Side-chain replacements in an antibody Fv against a bacterial plasmid stabilization protein

The target is a bacterial plasmid stabilization protein, or one domain of it: MPVYTVLWEKGTKHDLKTLGRKAAEHIREAVETKLAHDPRQGKQLQGDFKPPLWSYRTGVYRVIYTITDSELVIWVVRVGHRKEVYRKL

The starting Fv, with heavy (HC) and light (LC) chains each numbered sequentially, is: VH: QVQLLESGAELARPGASVKLSCKASGYSITTHFMQWVRQRPGQGLEWIGAIVALVNMIRYSQKFKGKATLTADTSSSTASMQLSSLASEDSAVYYCAREDEVIDYWGQGTSVTVSS VL: DIQMTQSPSSLSASLGGKVTITCKANQDISDYLAWYQHKPGKGPRLLIYYASNLFSGISSRFSGSGSGRDYSFSISNLEPEDAATYYCLQSYSMTPTFGGGTKLEIK

Predicted structure:
């Protein structure tokens, strides 16, 4: 499996700041060391999202992202606590 | 410095289509969302949709699905919006705007007038 | 969609005075709230982002505050150039929504 490049949508900077430093460090590490190596371990979300959105669980946090196989890119679009993140969609 | 230059005013008949362009300079449109917003006469601002070229992510307001089609051409640094099946209700000023964490820079607006 | 209720829809104030405009979201938007100034014939101008941060180059006469669902925007020491329509915008969700706008007249 190729390793995907992780890119973060600009607004996720504020998402991570809101969660706090330790949460942000945990989430970045999990995405870069685990999700990037197996992008489809997350769950594909229902809805008419184009491209499809995925959700990756790490602790109480959720990472919302897209997978672009042709570019080997994961684009993280939202991050948040499990109860709150889906309201950002 | 960031600049967004929108195409000139459009006069169209009902049922026609128009394509509005927004040429960006001072940053890359590949990794930044371009937002589209309109203002009908006497009304407030309405969000239409957004596009980012890197992953071809396109989002539309439900109201504008089927009305607006967003595209981006990274080689010319130009985002475009096609408005189809024009009606008098589509007469408005249309804006493009860059998003960098927040929507921070706007074009000057393009007036679209639909008349019979 | 997240609904933004902006109040008042219009107001009139004297030079040198102060005005306050409010926006209320129908859910917590965690400070994902910006304020824009819009004058006819021009594109909107960003004034305040993330509820309270003054955008680069914007006068400190403009200020924002609030949290959760309730946000306020104020202009102090009103100048003639402040006559405009002002909008809040939430960007918490992937489908941003504007408040209805507040038309400010300077008398």
């Amino acid at each position: 499996m190729p390793v995907y490049t992780v890119l973060w949508e600009k607004g996720t900077k504020h998402d991570l700041k809101t969660l706090g430093r330790k949460a942000a460090e945990h989430i970045r590490e999990a995405v870069e060391t685990k999700l990037a190596h197996d992008p489809r371990q997350g769950k594909q979300l229902q809805g008419d999202f184009k491209p499809p959105l995925w959700s990756y669980r790490t602790g109480v946090y959720r990472v919302i992202y897209t997978i672009t196989d042709s570019e080997l890119v994961i684009w993280v679009v939202r991050v948040g606590h499990r109860k709150e993140v889906y309201r950002k969609l | 410095q960031v600049q967004l230059l929108e195409s000139g005013a459009e006069l169209a008949r009902p049922g026609a289509s128009v394509k509005l362009s927004c040429k960006a300079s001072g940053y890359s449109i590949t990794t930044h969302f371009m937002q589209w917003v309109r203002q009908r006469p006497g009304q407030g601002l309405e969000w239409i949709g957004a596009i980012v070229a890197l992953v071809n992510m396109i989002r539309y307001s439900q109201k504008f699905k089927g009305k607006a089609t967003l595209t981006a051409d990274t080689s010319s640094s130009t985002a475009s919006m096609q408005l189809s099946s024009l009606a008098s209700e589509d007469s408005a000023v249309y804006y493009c705007a860059r998003e960098d964490e927040v929507i921070d820079y706007w074009g000057q607006g393009t007036s679209v007038t639909v008349s019979s | 969609d997240i609904q933004m209720t902006q109040s008042p829809s219009s107001l009139s104030a004297s030079l040198g005075g102060k005005v306050t405009i409010t926006c209320k979201a129908n859910q917590d938007i965690s400070d994902y709230l910006a304020w824009y100034q819009h004058k006819p014939g021009k594109g909107p101008r960003l004034l305040i982002y993330y509820a309270s941060n003054l955008f680069s180059g914007i006068s400190s006469r403009f200020s924002g505050s609030g949290s959760g669902r309730d946000y306020s925007f104020s202009i102090s020491n009103l100048e003639p150039e402040d006559a405009a329509t002002y909008y809040c915008l939430q960007s918490y969700s992937m489908t941003p929504t504007f408040g209805g706008g507040t038309k400010l007249e300077i008398k």

All structures and binding effects described here are computed, and none has been measured.

The first step introduces LC p.Tyr92Arg, and next to the running best, here the starting design, the variant is predicted to bind worse. In CDR-L3, Tyr92 lies against target Arg87 and Lys88, hydrogen-bonds to the backbone of target Glu84, and binds target Arg78 through its own backbone. Arginine forms a salt bridge with Glu84 but keeps only the Lys88 contact, and LC Ser93 also loses its bond to Arg78. Repulsion from Lys88 and the lost contacts probably outweigh the new ion pair.

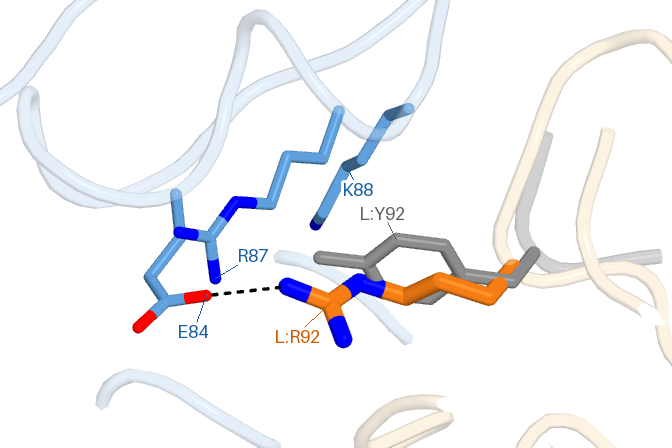
LC p.Tyr92Arg near target Glu84, Arg87 and Lys88, with the old side chain gray, the new one orange and target residues blue. Here and below, any dashes link polar atoms that lie close in one sampled model; the text follows the consensus of the predictions, so the two can differ.

As long as LC p.Tyr50Gln is included, the binder is expected to underperform the running best. Both side chains at this CDR-L2 position rest against target His14, but with glutamine the backbone bond from LC Tyr92 to target Arg78 disappears. The cost may therefore lie in a shift elsewhere in the interface.

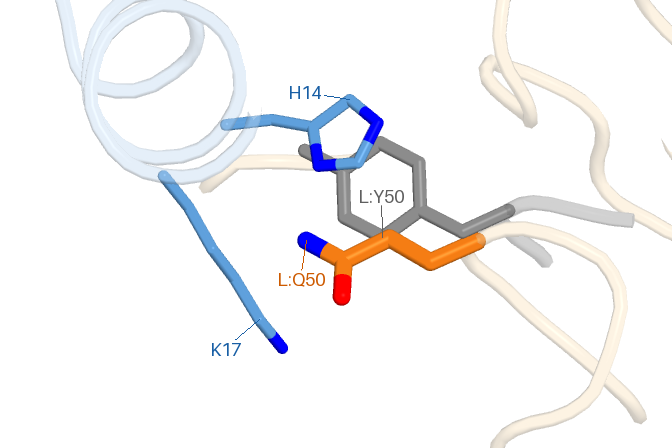
LC p.Tyr50Gln with target His14 and Lys17.

HC p.Ile29Phe, applied to this binder, yields a predicted tighter binder and is carried forward. Neither residue makes steady contact with the target, so contacts do not explain the gain. The larger ring might help support the CDR-H1 loop.

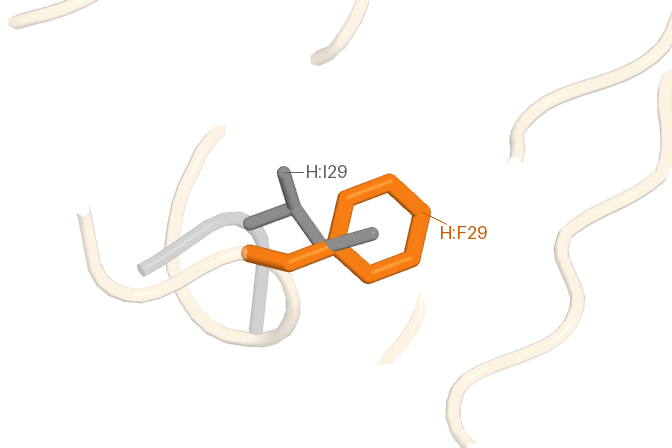
HC p.Ile29Phe, with no target residue close enough to be drawn.

Next to the running best, the LC p.Ser93Trp variant is predicted to bind far worse. Ser93, in CDR-L3, only grazes target Arg78, Arg87 and Lys88, and with tryptophan the complex can no longer be modelled reliably. There may be too little room for an indole ring.

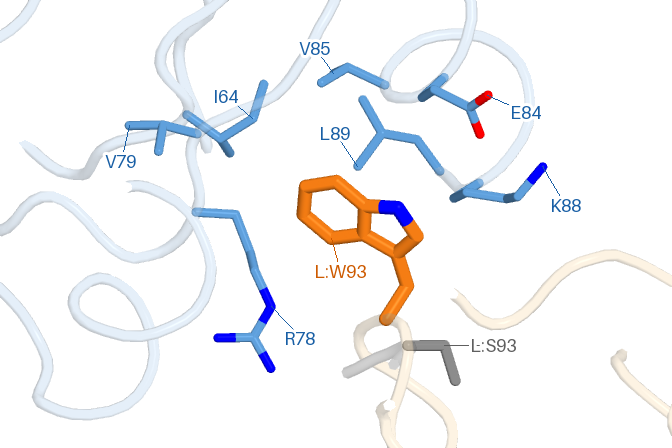
LC p.Ser93Trp among target residues including Arg78, Glu84, Lys88 and Leu89.

With LC p.Asp31Pro included, the binder is expected to fall far short of the running best. Proline turns a marginal CDR-L1 contact with target His14 into a closer one, but LC Tyr92 loses its backbone bond to target Arg78. Proline restricts the backbone and lacks an amide hydrogen, so it may distort the loop.

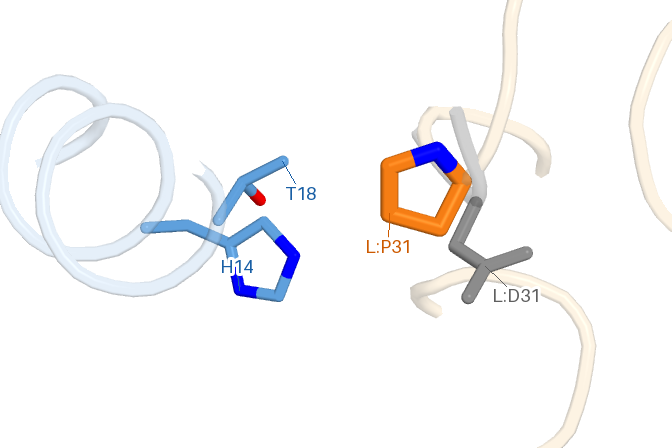
LC p.Asp31Pro with target His14 and Thr18.

LC p.Ser93Arg yields a much looser binder in the prediction. Where serine makes only slight contact, arginine forms a salt bridge with target Asp15 and brings its charge close to target Arg78. The heavy chain loses the contact of Leu54 with target Trp75, that of Asp100 with target Lys10, and the backbone bond of Ile58 to target Lys50. The long cation appears to be accommodated only by displacing the Fv.

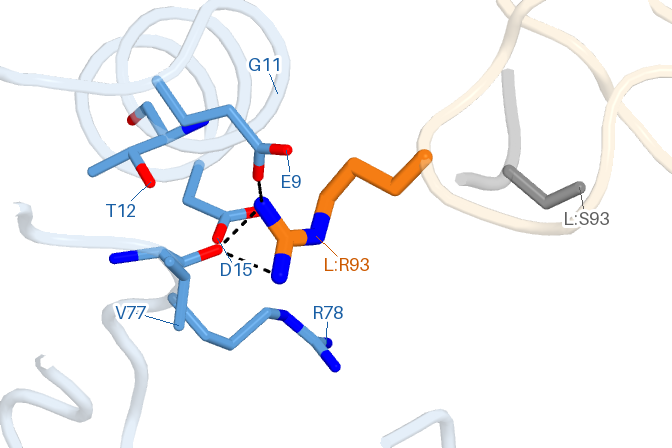
LC p.Ser93Arg near target Asp15 and Arg78, with the old binder laid onto the new pose.

Next to the running best, the HC p.Leu54Trp variant has much weaker predicted binding. Leu54 in CDR-H2 sits against target Trp75, an exposed strand residue suited to nonpolar partners. Tryptophan leaves no trustworthy model of the complex, which suggests that it is too bulky here.

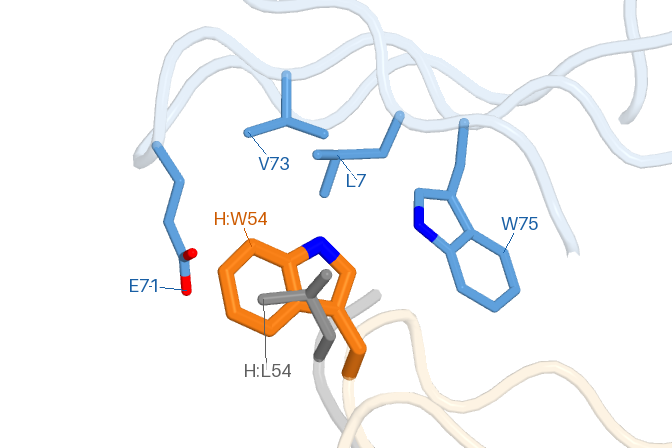
HC p.Leu54Trp with target Leu7, Glu71, Val73 and Trp75.

As long as LC p.Tyr92Phe is included, the binder is expected to outbind the running best, so the replacement is retained. Phenylalanine preserves the backbone bond to target Arg78 and the contacts with target Arg87 and Lys88, while HC Phe33 gains contact with target Trp75. The tyrosine's bond to target Glu84 is already absent in the running best, so its hydroxyl seems dispensable. Together with the arginine result, this suggests that an uncharged ring suits these long basic side chains.

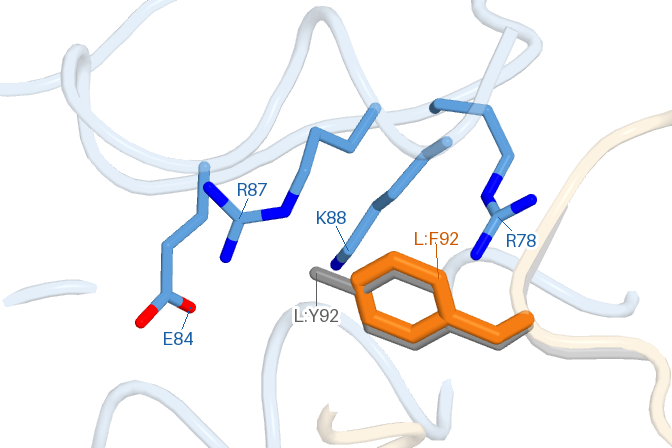
LC p.Tyr92Phe with target Arg78, Glu84, Arg87 and Lys88.

LC p.Ser93Glu yields a binder computed to be equivalent to the running best, and serine stays. Serine now rests against target Lys88, whereas glutamate only brushes Arg78, Arg87 and Lys88 and forms no salt bridge with these basic residues. HC Ile58 also loses its backbone bond to target Lys50, without evident cost.

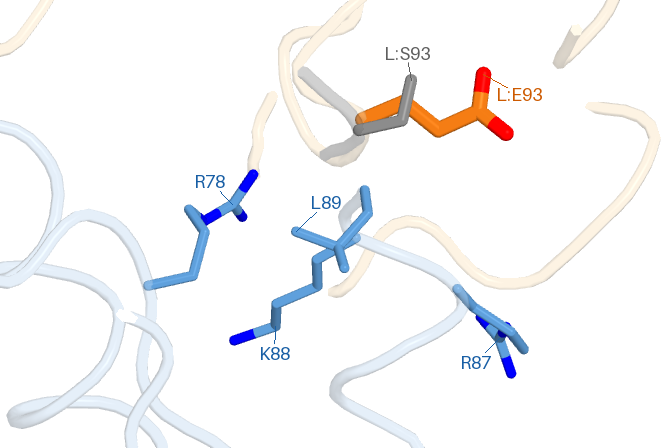
LC p.Ser93Glu with target Arg78, Arg87, Lys88 and Leu89.

Next to the running best, the HC p.Phe33Arg variant is predicted to bind better, and it becomes the new running best. In CDR-H1, Phe33 touches target Glu9 and Trp75. Arginine instead forms a salt bridge with Glu9, and HC Thr31 gains contact with Trp75. Pairing the carboxylate probably more than repays the light chain's losses: the bond from Tyr32 to the target Asp15 backbone, and the contacts of Ser93 with target Lys88 and Met94 with target Arg78.

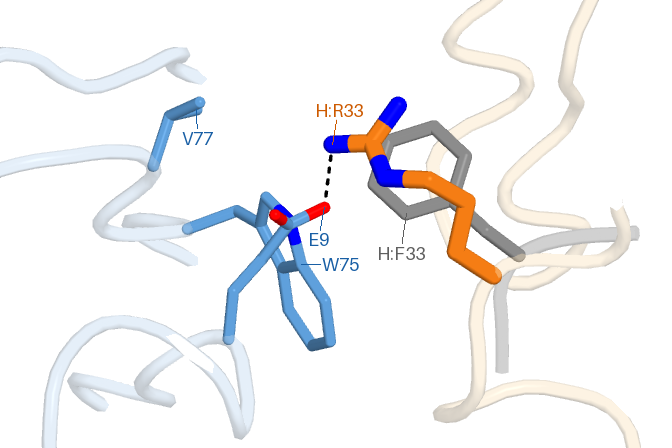
HC p.Phe33Arg with target Glu9, Trp75 and Val77.

With HC p.Arg59Val included, predicted binding tracks the running best closely, and the replacement is not kept. Arg59 in CDR-H2 only skims target Phe49 and Leu89, so valine, which has no steady contact, gives up little. A new hydrogen bond from LC Gln27 to target Arg87 brings no net gain.

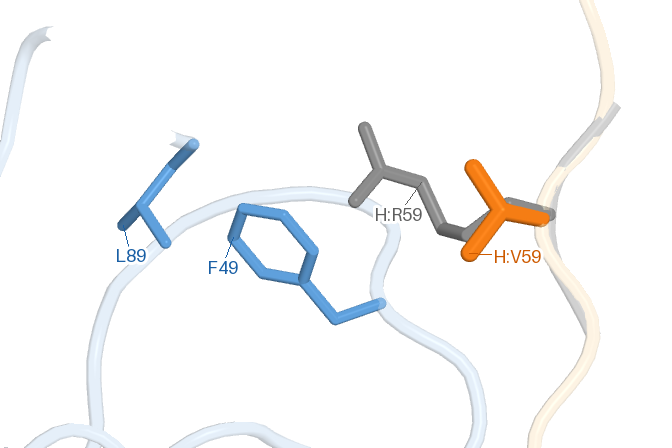
HC p.Arg59Val with target Phe49 and Leu89.

HC p.Arg33His yields a binder predicted to be looser. Histidine touches and hydrogen-bonds to target Glu9, but this shorter, mostly neutral side chain does not reproduce the salt bridge. HC Glu101 loses its own salt bridge to target Lys13, and HC Leu54 trades target Trp75 for Glu71. New contacts from HC Val55 to target Thr68 and HC Asp100 to target Lys10 do not compensate. As with phenylalanine, the absence of a full positive charge is a likely explanation.

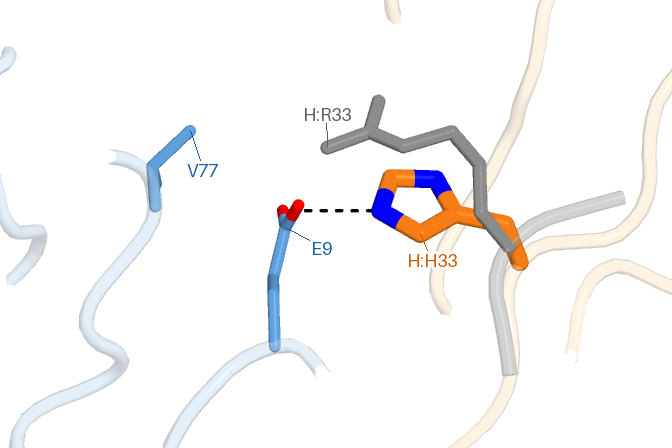
HC p.Arg33His with target Glu9 and Val77.

The LC p.Asp28Glu variant is modelled as binding about as well as the running best and is set aside. In CDR-L1, Asp28 bonds to target Arg87 through its backbone, while the longer glutamate has only glancing contact. LC Ser30 loses a hydrogen bond to target Glu84 and LC Met94 regains contact with target Arg78, changes that may offset each other.

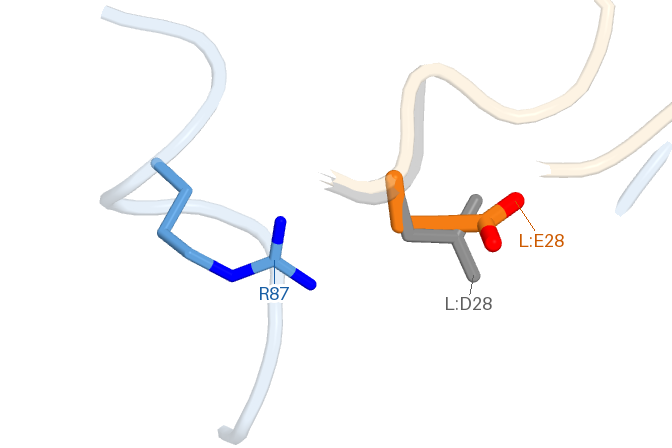
LC p.Asp28Glu with target Arg87.

With HC p.Ile58Leu included, the binder is expected to stay level with the running best, which remains unchanged. This CDR-H2 residue meets target Lys50 backbone to backbone, a bond that either isomer can supply. LC Gln27 again gains a bond to target Arg87.

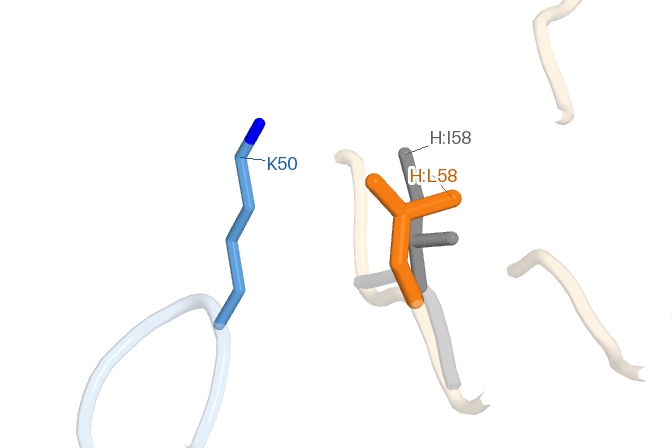
HC p.Ile58Leu with target Lys50.

LC p.Tyr32Ala yields a binder of equivalent predicted strength and is not adopted. In CDR-L1, Tyr32 lies against target His14 and hydrogen-bonds to target Asp15 and Lys88. Alanine loses all of this, and only the bond from LC Gln27 to target Arg87 is gained. The contacts do not readily explain why the loss is tolerated.

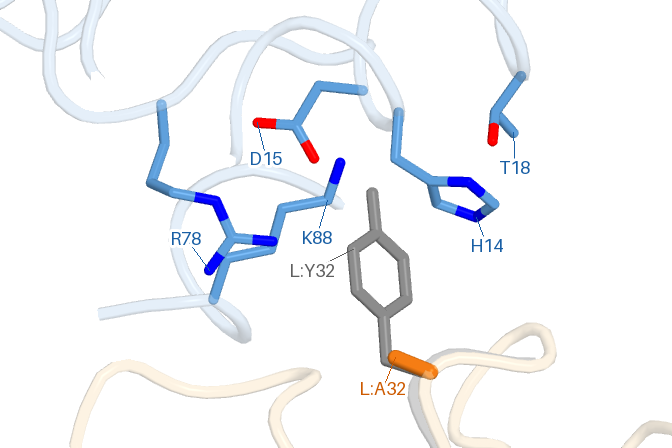
LC p.Tyr32Ala near target His14, Asp15 and Lys88.

Next to the running best, the LC p.Ser93Thr variant is predicted to bind equally well, so serine remains. Both small hydroxyl residues sit at the fringe of target Arg78, Arg87, Lys88 and Leu89, with apparent room for the added methyl group. LC Ser30 and Phe92 lose contact with target Glu84, while HC Leu54 gains contact with target Glu71.

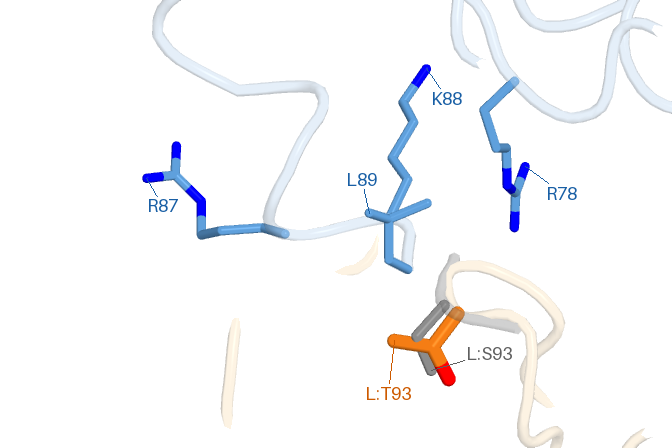
LC p.Ser93Thr with target Arg78, Arg87, Lys88 and Leu89.

With LC p.Asp28His included, the binder is expected to match the running best, and aspartate is kept. Histidine gives up the backbone bond to target Arg87 and has no steady contact. LC Gln27 bonds to Arg87 instead and LC Met94 reaches target Arg78, so other residues may cover the loss.

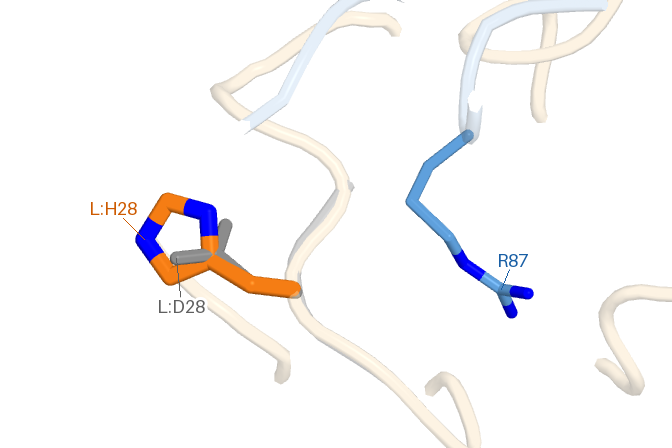
LC p.Asp28His with target Arg87.

LC p.Tyr50Ser yields a binder predicted to be on a par with the running best and is not retained. Serine keeps little of the ring's contact with target His14. LC Tyr32 settles against target Asp15, while HC Glu101 loses its contact with target Lys10 and its salt bridge to target Lys13. The ring thus seems inessential in this background, and the contacts do not fully explain why glutamine is less well tolerated in the starting design.

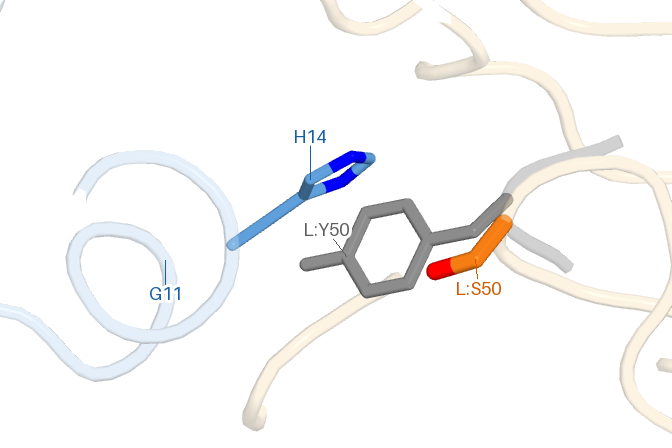
LC p.Tyr50Ser with target Gly11 and His14.

The best design overall carries HC p.Ile29Phe, HC p.Phe33Arg and LC p.Tyr92Phe. It has a confidently modelled interface and is predicted to bind far better than the starting design.

Its sequence is: VH: QVQLLESGAELARPGASVKLSCKASGYSFTTHRMQWVRQRPGQGLEWIGAIVALVNMIRYSQKFKGKATLTADTSSSTASMQLSSLASEDSAVYYCAREDEVIDYWGQGTSVTVSS VL: DIQMTQSPSSLSASLGGKVTITCKANQDISDYLAWYQHKPGKGPRLLIYYASNLFSGISSRFSGSGSGRDYSFSISNLEPEDAATYYCLQSFSMTPTFGGGTKLEIK

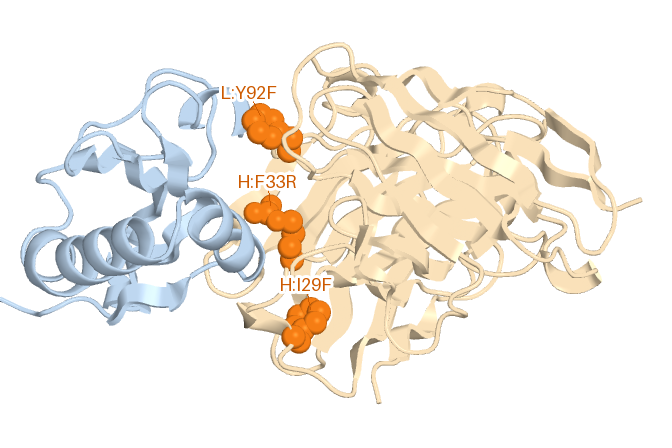
The final complex, with the target pale blue, the binder pale orange and side chains that differ from the start as orange spheres.

Against this target, the predictions favor arginine at HC 33 to pair with target Glu9, and phenylalanine at LC 92 to lie against target Arg87 and Lys88 while its backbone binds target Arg78. Phenylalanine is also preferred at HC 29, away from the contact surface. In the final model, HC Thr31, Val52, Leu54 and Val55 surround target Trp75, HC Met57 and LC Met94 add nonpolar contact at target Val77, and HC Glu101 pairs with target Lys13, though only Leu54 among these is tested. LC 93 accepts serine, threonine or glutamate, and the replacements tried at LC 28, LC 32, HC 58 and HC 59 make little difference. The predictions disfavor tryptophan at HC 54 or LC 93, arginine at LC 92 or LC 93 beside the target's basic patch, proline at LC 31, glutamine at LC 50, and histidine in place of HC Arg33.